Design review of a minibinder against human DHX36

The target is the helicase ATP-binding domain of the human ATP-dependent DNA/RNA helicase DHX36.

Target sequence: VNLIDNHQVTVISGETGCGKTTQVTQFILDNYIERGKGSACRIVCTQPRRISAISVAERVAAERAESCGSGNSTGYQIRLQSRLPRKQGSILYCTTGIILQWLQSDPYLSSVSHIVLDEIHERNLQSDVLMTVVKDLLNFRSDLKVILMSATLNAEKFSEYFGNCPMIHIP

Starting binder sequence: GFREMKARMYAYELSILLRDFRNYEDAIEANRRAKEARSPLVPQLERNVMSARARLLQAMSRLDDVANM

This is the structural model for those sequences.
Amino acid sequence: VNLIDNHQVTVISGETGCGKTTQVTQFILDNYIERGKGSACRIVCTQPRRISAISVAERVAAERAESCGSGNSTGYQIRLQSRLPRKQGSILYCTTGIILQWLQSDPYLSSVSHIVLDEIHERNLQSDVLMTVVKDLLNFRSDLKVILMSATLNAEKFSEYFGNCPMIHIP
Amino acid sequence: GFREMKARMYAYELSILLRDFRNYEDAIEANRRAKEARSPLVPQLERNVMSARARLLQAMSRLDDVANM
């Protein structure tokens, strides 16, 4: 049973190169598609750096035998540049600033089913603000799922912040 | 010079942002306590949280604009 479906918040830790950034999003999407609920799945995964958002999106699209964006399942958005996926049944990789910008016009992120915060161990001002907003947003969106991904052993700290949510380590 | 002006603008906007962030966190805590107490003020406090959030996000945008000058 997928812990992500059974808990609103999940922390996933794993070493650099374990594939969590590319695979976790695909596992979620494929699970929804297999259940016939693909149209209910919109995954947004934040990356701390522009080049990471682009490169991960292109790699995921290649693994799915698609071009990045063009209304396919996987795309990216960064400041002033995007290759957008389809609206439903999709994965969007973006920088932290993009989702903060979206919140100004969509205060509850109503189109999103899963927010994946990648590399949360890299603390900066934007990521701190986003974590605070997302934590409070869970009070307004019981259907929203939040996945926190970190490459460090500080996963317990993030689990405690979100009320001792489940943790998964990928070796 | 221009770089000195930009640095002063950045420091100012950062200070506003940090104030707004603290205010947002305080609004969240006040709302949390009101919900635990089942206070009739919860609807107003929820509006206060969303107002503080909007102000914080606008401060984030202003700081980003300065950084990209």

All structures and binding effects described here are predicted by computation, and none has been measured.

The first mutant carries F21H, and its predicted effect is strongly negative against the starting design, which is the reference until a mutant improves on it. Phe21, in the binder's first helix, rests against the target's Asp128, Val129 and Thr132. With histidine there, the binder cannot be placed reliably on the target. A smaller, more polar ring is probably a poor cover for the surface around Val129.

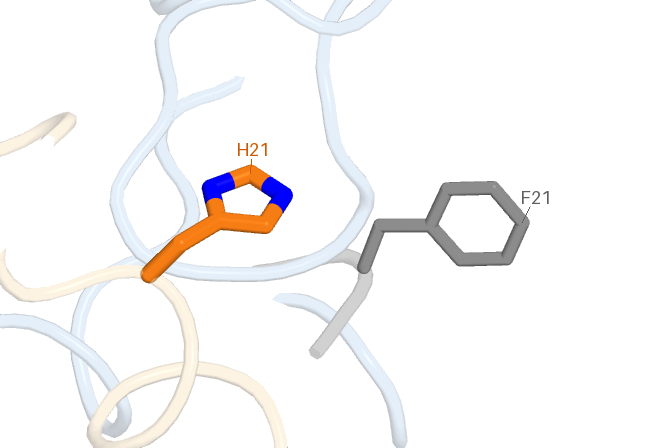
F21H, with the old binder laid onto the new pose and no target residue near enough to draw; close-ups show the old side chain in gray, the new one in orange and target residues in blue. These views use one predicted model apiece and draw its polar contacts as dashes; a bond that most other predictions lack is treated as absent in the text.

For N68G, the predicted effect is neutral. Asn68, near the end of the binder's second helix, lies against the target's Arg79, whereas glycine makes no lasting contact. The salt bridge from binder Asp64 to Arg79 also disappears, while binder Glu46 and Met50 reach target Phe140 and binder Met60 reaches target Leu125. These gains may offset the losses, and the reference stays as it is.

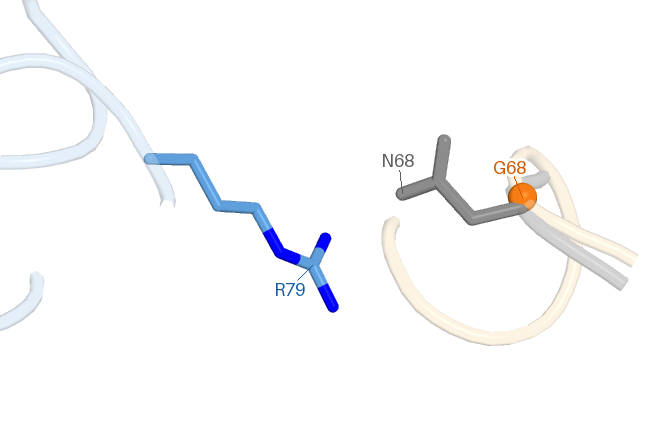
N68G beside the target's Arg79.

D64L has a negative predicted effect. It removes the carboxylate with which the binder's second helix pairs with target Arg79, and the mutant has no dependable bound arrangement. Because N68G loses the same salt bridge at no net cost, the bridge may not be the whole explanation. Putting a hydrophobic side chain next to a charged group could carry a penalty of its own.

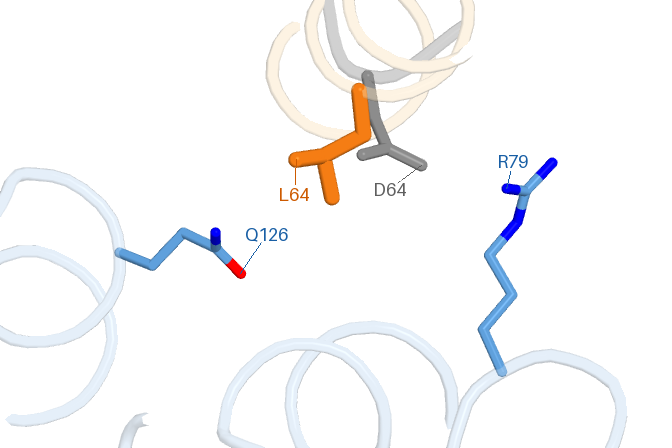
D64L with target residues Arg79 and Gln126.

With R53W, the predicted effect is strongly negative. Arg53, in the binder's second helix, donates a hydrogen bond to the backbone of Pro107 in a target loop, and lies against both that proline and target Val133. The tryptophan mutant's placement is uncertain. Its broad, rigid ring presumably cannot follow the path that the flexible arginine takes to the backbone.

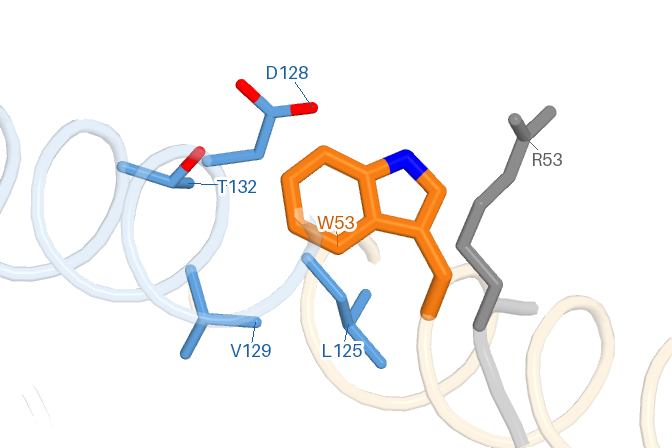
R53W, with the old binder overlaid on the new pose and target Leu125, Asp128, Val129 and Thr132 drawn.

The mutant R53Q changes the same position, and its predicted effect is also strongly negative. Glutamine is flexible and can donate hydrogen bonds, yet no convincing complex emerges. It is shorter than arginine and uncharged, which suggests that polarity alone is insufficient and that the contact with target Pro107 depends on arginine's reach or its charged tip.

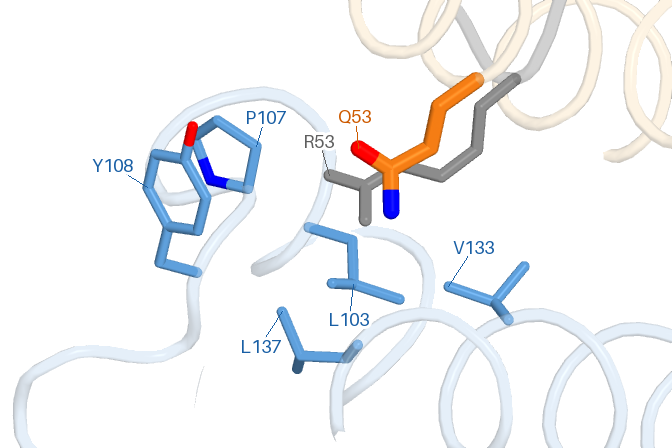
R53Q among target residues Leu103, Pro107, Tyr108, Val133 and Leu137.

L17Y/Y24K combines two edits in the first helix, with a strongly negative predicted effect. In the reference, binder Leu17 meets target Leu125, and binder Tyr24 covers target Thr132 and Val133. The mutant's position is too uncertain for new contacts to be read. Tyrosine may crowd the leucine site, or lysine may be a poor substitute for an aromatic face, but the loss cannot be assigned to either edit alone.

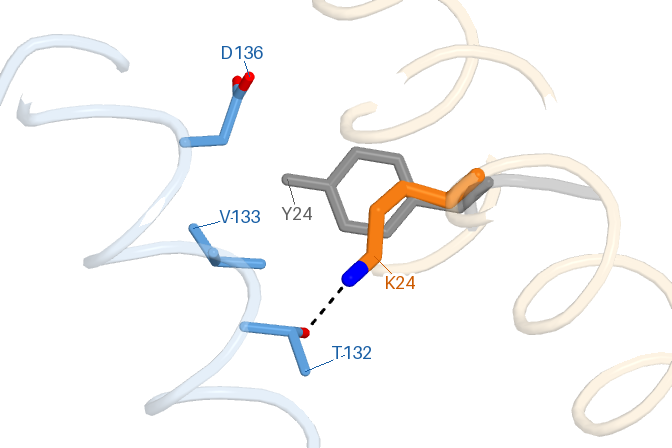
The Y24K edit with target Thr132, Val133 and Asp136.

The predicted effect of N68H is neutral. Histidine keeps the contact that asparagine makes with target Arg79 and adds a hydrogen bond to it, while binder Glu46 comes against target Phe140. The ring appears to fit beside the arginine, but the added contacts bring no clear advantage, so the reference keeps Asn68.

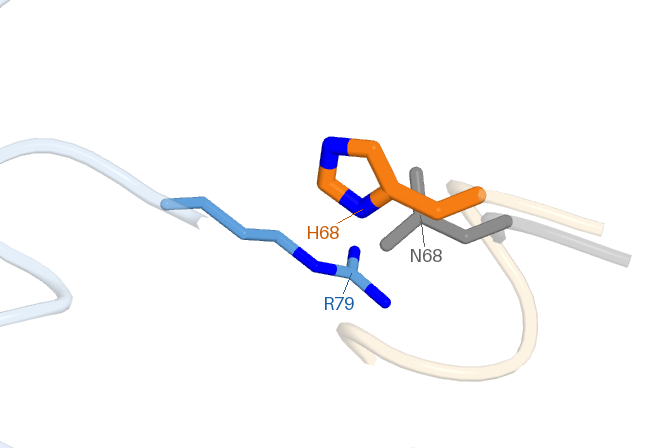
N68H next to the target's Arg79.

N68Q gives a strongly negative predicted effect. Glutamine has the same amide as the asparagine that touches target Arg79, on a chain only one carbon longer, yet the binder no longer settles into a trustworthy pose. The contacts do not explain this, particularly as both glycine and histidine are tolerated here.

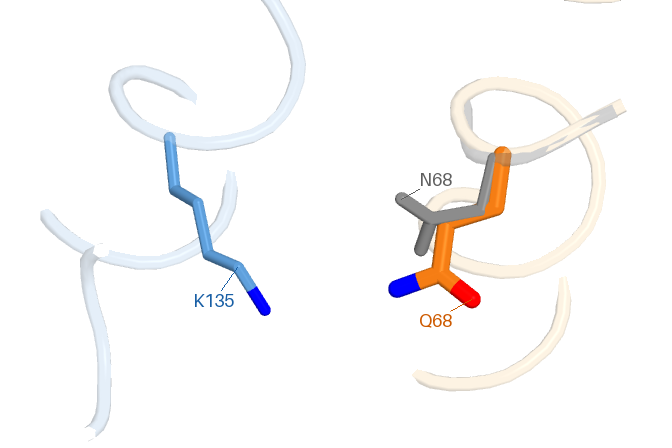
N68Q and target Lys135, with the old binder superposed on the new pose.

For the mutant M60H, the predicted effect is strongly negative. Met60, in the binder's second helix, sits against Gln126 and Val129 on a target helix, and with histidine the binding mode is unresolved. A plausible reading is that a rigid polar ring fits badly beside the valine, where methionine can bend to suit the space.

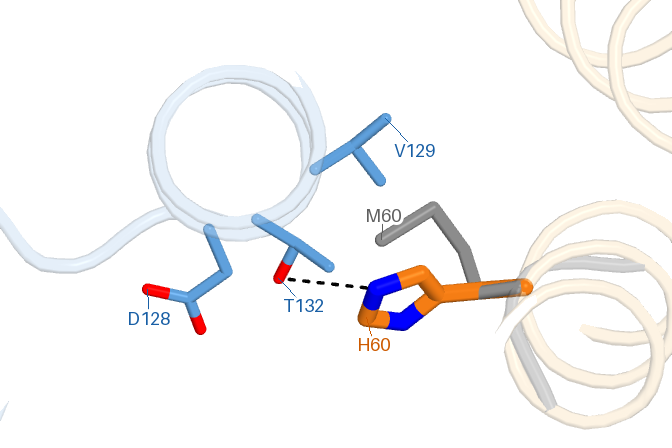
M60H with target Asp128, Val129 and Thr132, the old binder laid over the new pose.

N68E is strongly negative in its predicted effect. A glutamate might be expected to turn the asparagine's contact with target Arg79 into a salt bridge, but the model offers no reliable complex. Glutamate and glutamine share a shape and an outcome, so charge alone is an unlikely cause, and the actual reason remains unclear.

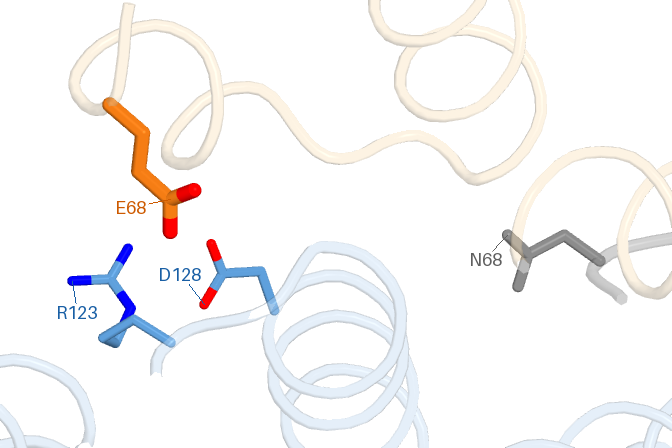
N68E with target Arg123 and Asp128, the old binder aligned to the new pose.

For L18E/N68H, the predicted effect is positive. Leu18, in the binder's first helix, only grazes target Leu125, and Glu18 has no persistent target contact. His68 lies against target Arg79 as the asparagine does. Since N68H alone is neutral, the gain seems to come from L18E or from the pairing. Replacing a little-used hydrophobic side chain with a charged, helix-friendly one may suit the edge of the interface, although no new contact accounts for the result. This mutant becomes the reference, and both edits are carried forward.

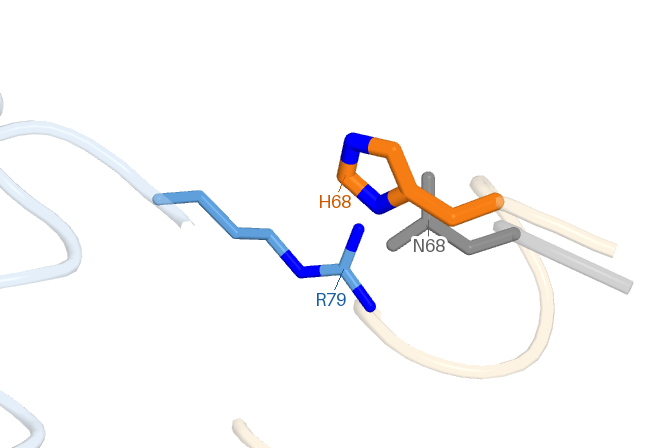
The N68H edit of L18E/N68H, shown with target Arg79.

E25K, made on this reference, has a positive predicted effect. Position 25 is in the binder's first helix, and both glutamate and lysine merely brush target Thr132, so direct contacts do not explain the gain. One possibility is longer-range electrostatics, as the facing target helix carries Asp128 and Asp136 and may favor a positive neighbor. Lys25 joins Glu18 and His68 in the reference.

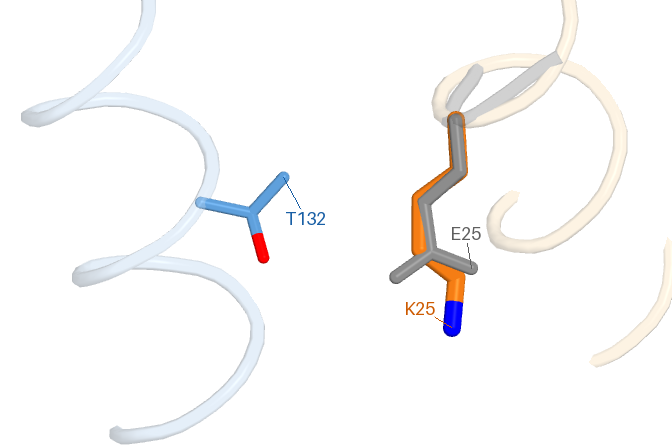
E25K near the target's Thr132.

With H68R, the predicted effect is neutral. Arginine still lies against target Arg79, but it brings like charges together, and binder Asp64 loses its salt bridge to that residue. Elsewhere, binder Met50 shifts from target Tyr108 to Pro107, binder Glu46 meets target Phe140, and binder Arg53 gains a hydrogen bond to the backbone of target Leu103. These changes may roughly cancel. The reference retains His68.

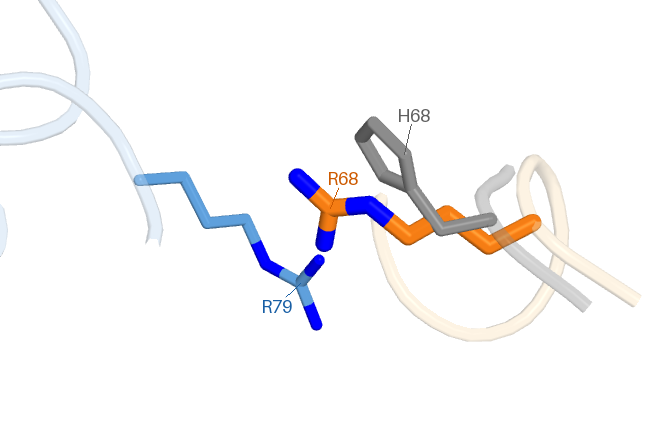
H68R alongside target Arg79.

F21H is now made on the updated reference, and the predicted effect is strongly negative. This time the complex can be read: His21 touches target Asp128, Val129 and Thr132 as phenylalanine does, and adds a hydrogen bond to Thr132. Binder Leu14 and Met60 gain contact with target Leu125, binder His68 trades its packing against target Arg79 for a hydrogen bond, and binder Met50 leaves target Tyr108. The same edit thus fares badly in both backgrounds, which suggests that a new hydrogen bond does not repay the loss of phenylalanine's nonpolar surface and the cost of burying a polar ring.

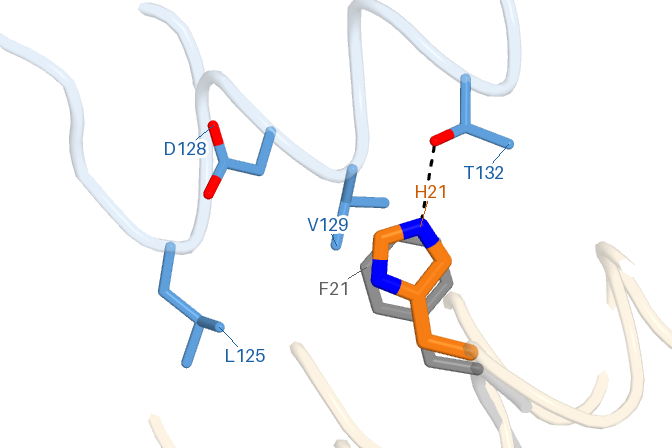
F21H with target residues Leu125, Asp128, Val129 and Thr132.

The predicted effect of R53V is strongly negative. Valine's short side chain cannot reproduce the arginine's hydrogen bond to the backbone of target Pro107, and the mutant lacks a well-defined pose. With aromatic, polar and small aliphatic replacements all faring badly, the site seems to need the combination of length and hydrogen bonding that arginine provides.

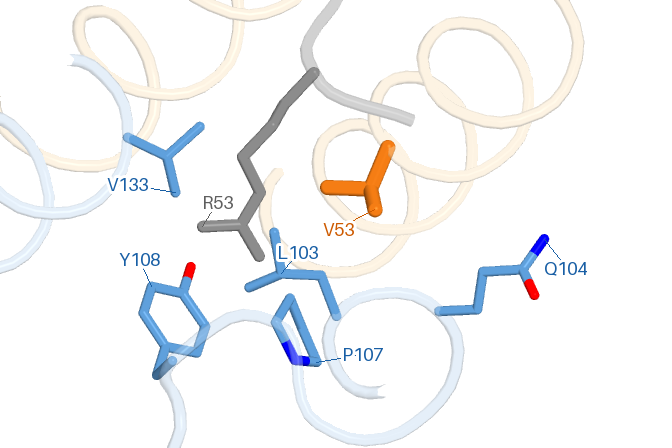
R53V with the target's Leu103, Gln104, Pro107, Tyr108 and Val133.

M60T produces a positive predicted effect. In the current reference, Met60 touches target Leu100, Gln126 and Val129. Threonine keeps only the contact with Val129, while the neighboring binder residue Ser61 gains a hydrogen bond to target Gln104. A compact side chain may let the second helix seat more favorably while still offering the valine a methyl group, which the bulkier histidine of M60H cannot do. Thr60 is carried into the reference.

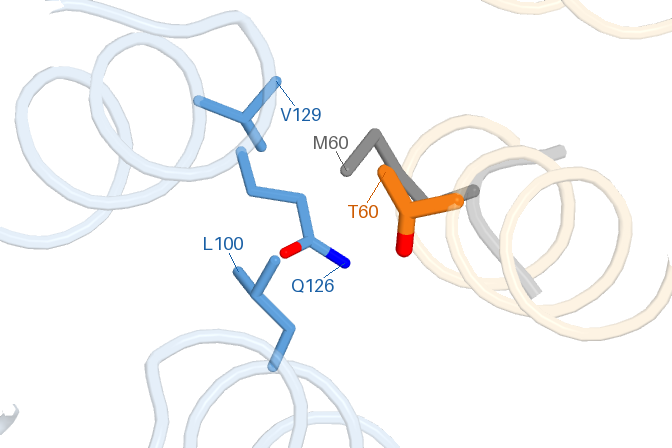
M60T with target Leu100, Gln126 and Val129.

L57M/D64E pairs two edits in the second helix, and its predicted effect is strongly negative. In the reference, binder Leu57 nestles among target Leu100, Leu103 and Gln104, and binder Asp64 pairs with target Arg79. Although the edits preserve hydrophobicity and charge respectively, the mutant cannot be docked with confidence. Each lengthens a side chain and could disturb a close fit, but their shares of the loss cannot be separated.

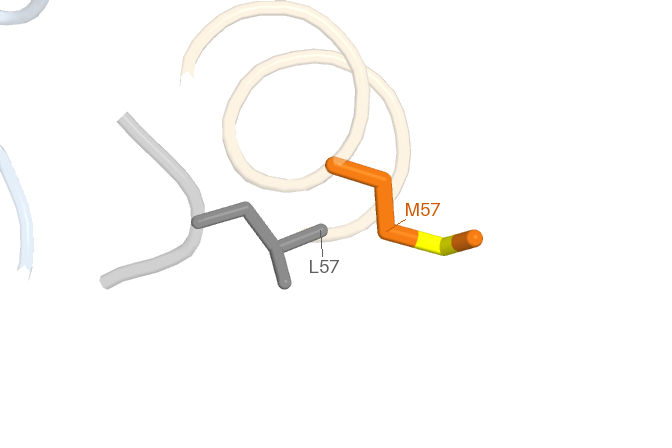
The L57M edit, with the old binder overlaid on the new pose and no target residue within drawing distance.

For L57V, the predicted effect is strongly negative. The leucine's contacts with target Leu100, Leu103 and Gln104 give way to an uncertain placement of the whole binder. Valine is shorter and less favorable in a helix, so it probably cannot fill this patch as leucine does. This single edit indicates that hydrophobic character alone is not enough at position 57.

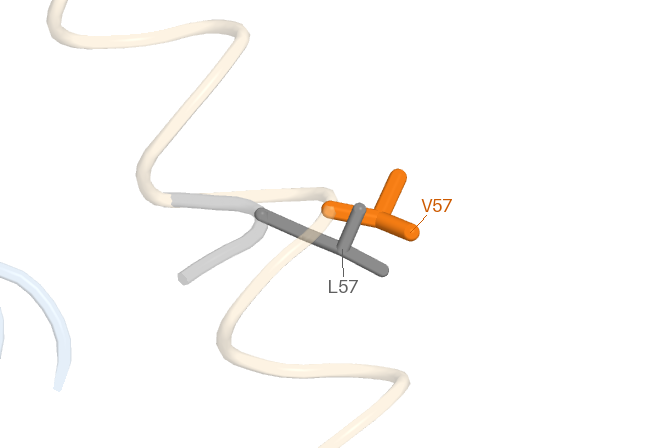
L57V, with the old binder superposed on the new pose and no target residue close enough to show.

The best design overall is L18E/E25K/M60T/N68H. Relative to the start, its predicted effect is strongly positive, and its interface is modelled with moderate confidence.

Final binder sequence: GFREMKARMYAYELSILERDFRNYKDAIEANRRAKEARSPLVPQLERNVMSARARLLQATSRLDDVAHM

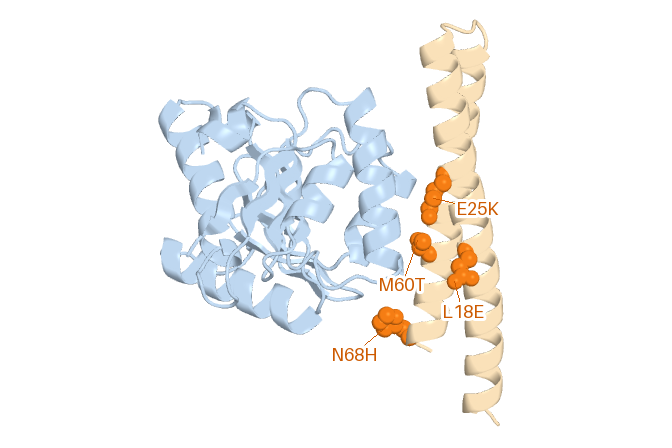
The whole final complex, with the target in pale blue, the binder in pale orange and the side chains that differ from the start as orange spheres.

The predictions favor a binder that covers the target's helices with well-fitted nonpolar side chains and meets the adjoining loops with polar ones. The clearest preferences are a nonpolar aromatic ring at binder Phe21, over target Leu125, Asp128, Val129 and Thr132; a long hydrogen-bond donor at binder Arg53, reaching the backbone of target Pro107; and leucine's shape at binder Leu57, against target Leu100, Leu103 and Gln104. Binder Leu17, Tyr24, Ile28, Met50 and Leu56 extend the packing, though none is tested alone. At binder position 60, compact threonine is favored beside target Val129, accompanied by a hydrogen bond from binder Ser61 to target Gln104.

Around target Arg79, the best design has salt bridges from binder Asp64 and Asp65 and a contact from binder His68, a position that also tolerates asparagine, glycine and arginine. At the rim of the binder's first helix, the predictions favor Lys25 and, in the company of His68, Glu18, although neither makes a firm target contact. They disfavor histidine at binder positions 21 and 60, tryptophan, glutamine or valine at 53, valine at 57, leucine at 64, glutamine or glutamate at 68, and the pairs L17Y/Y24K and L57M/D64E.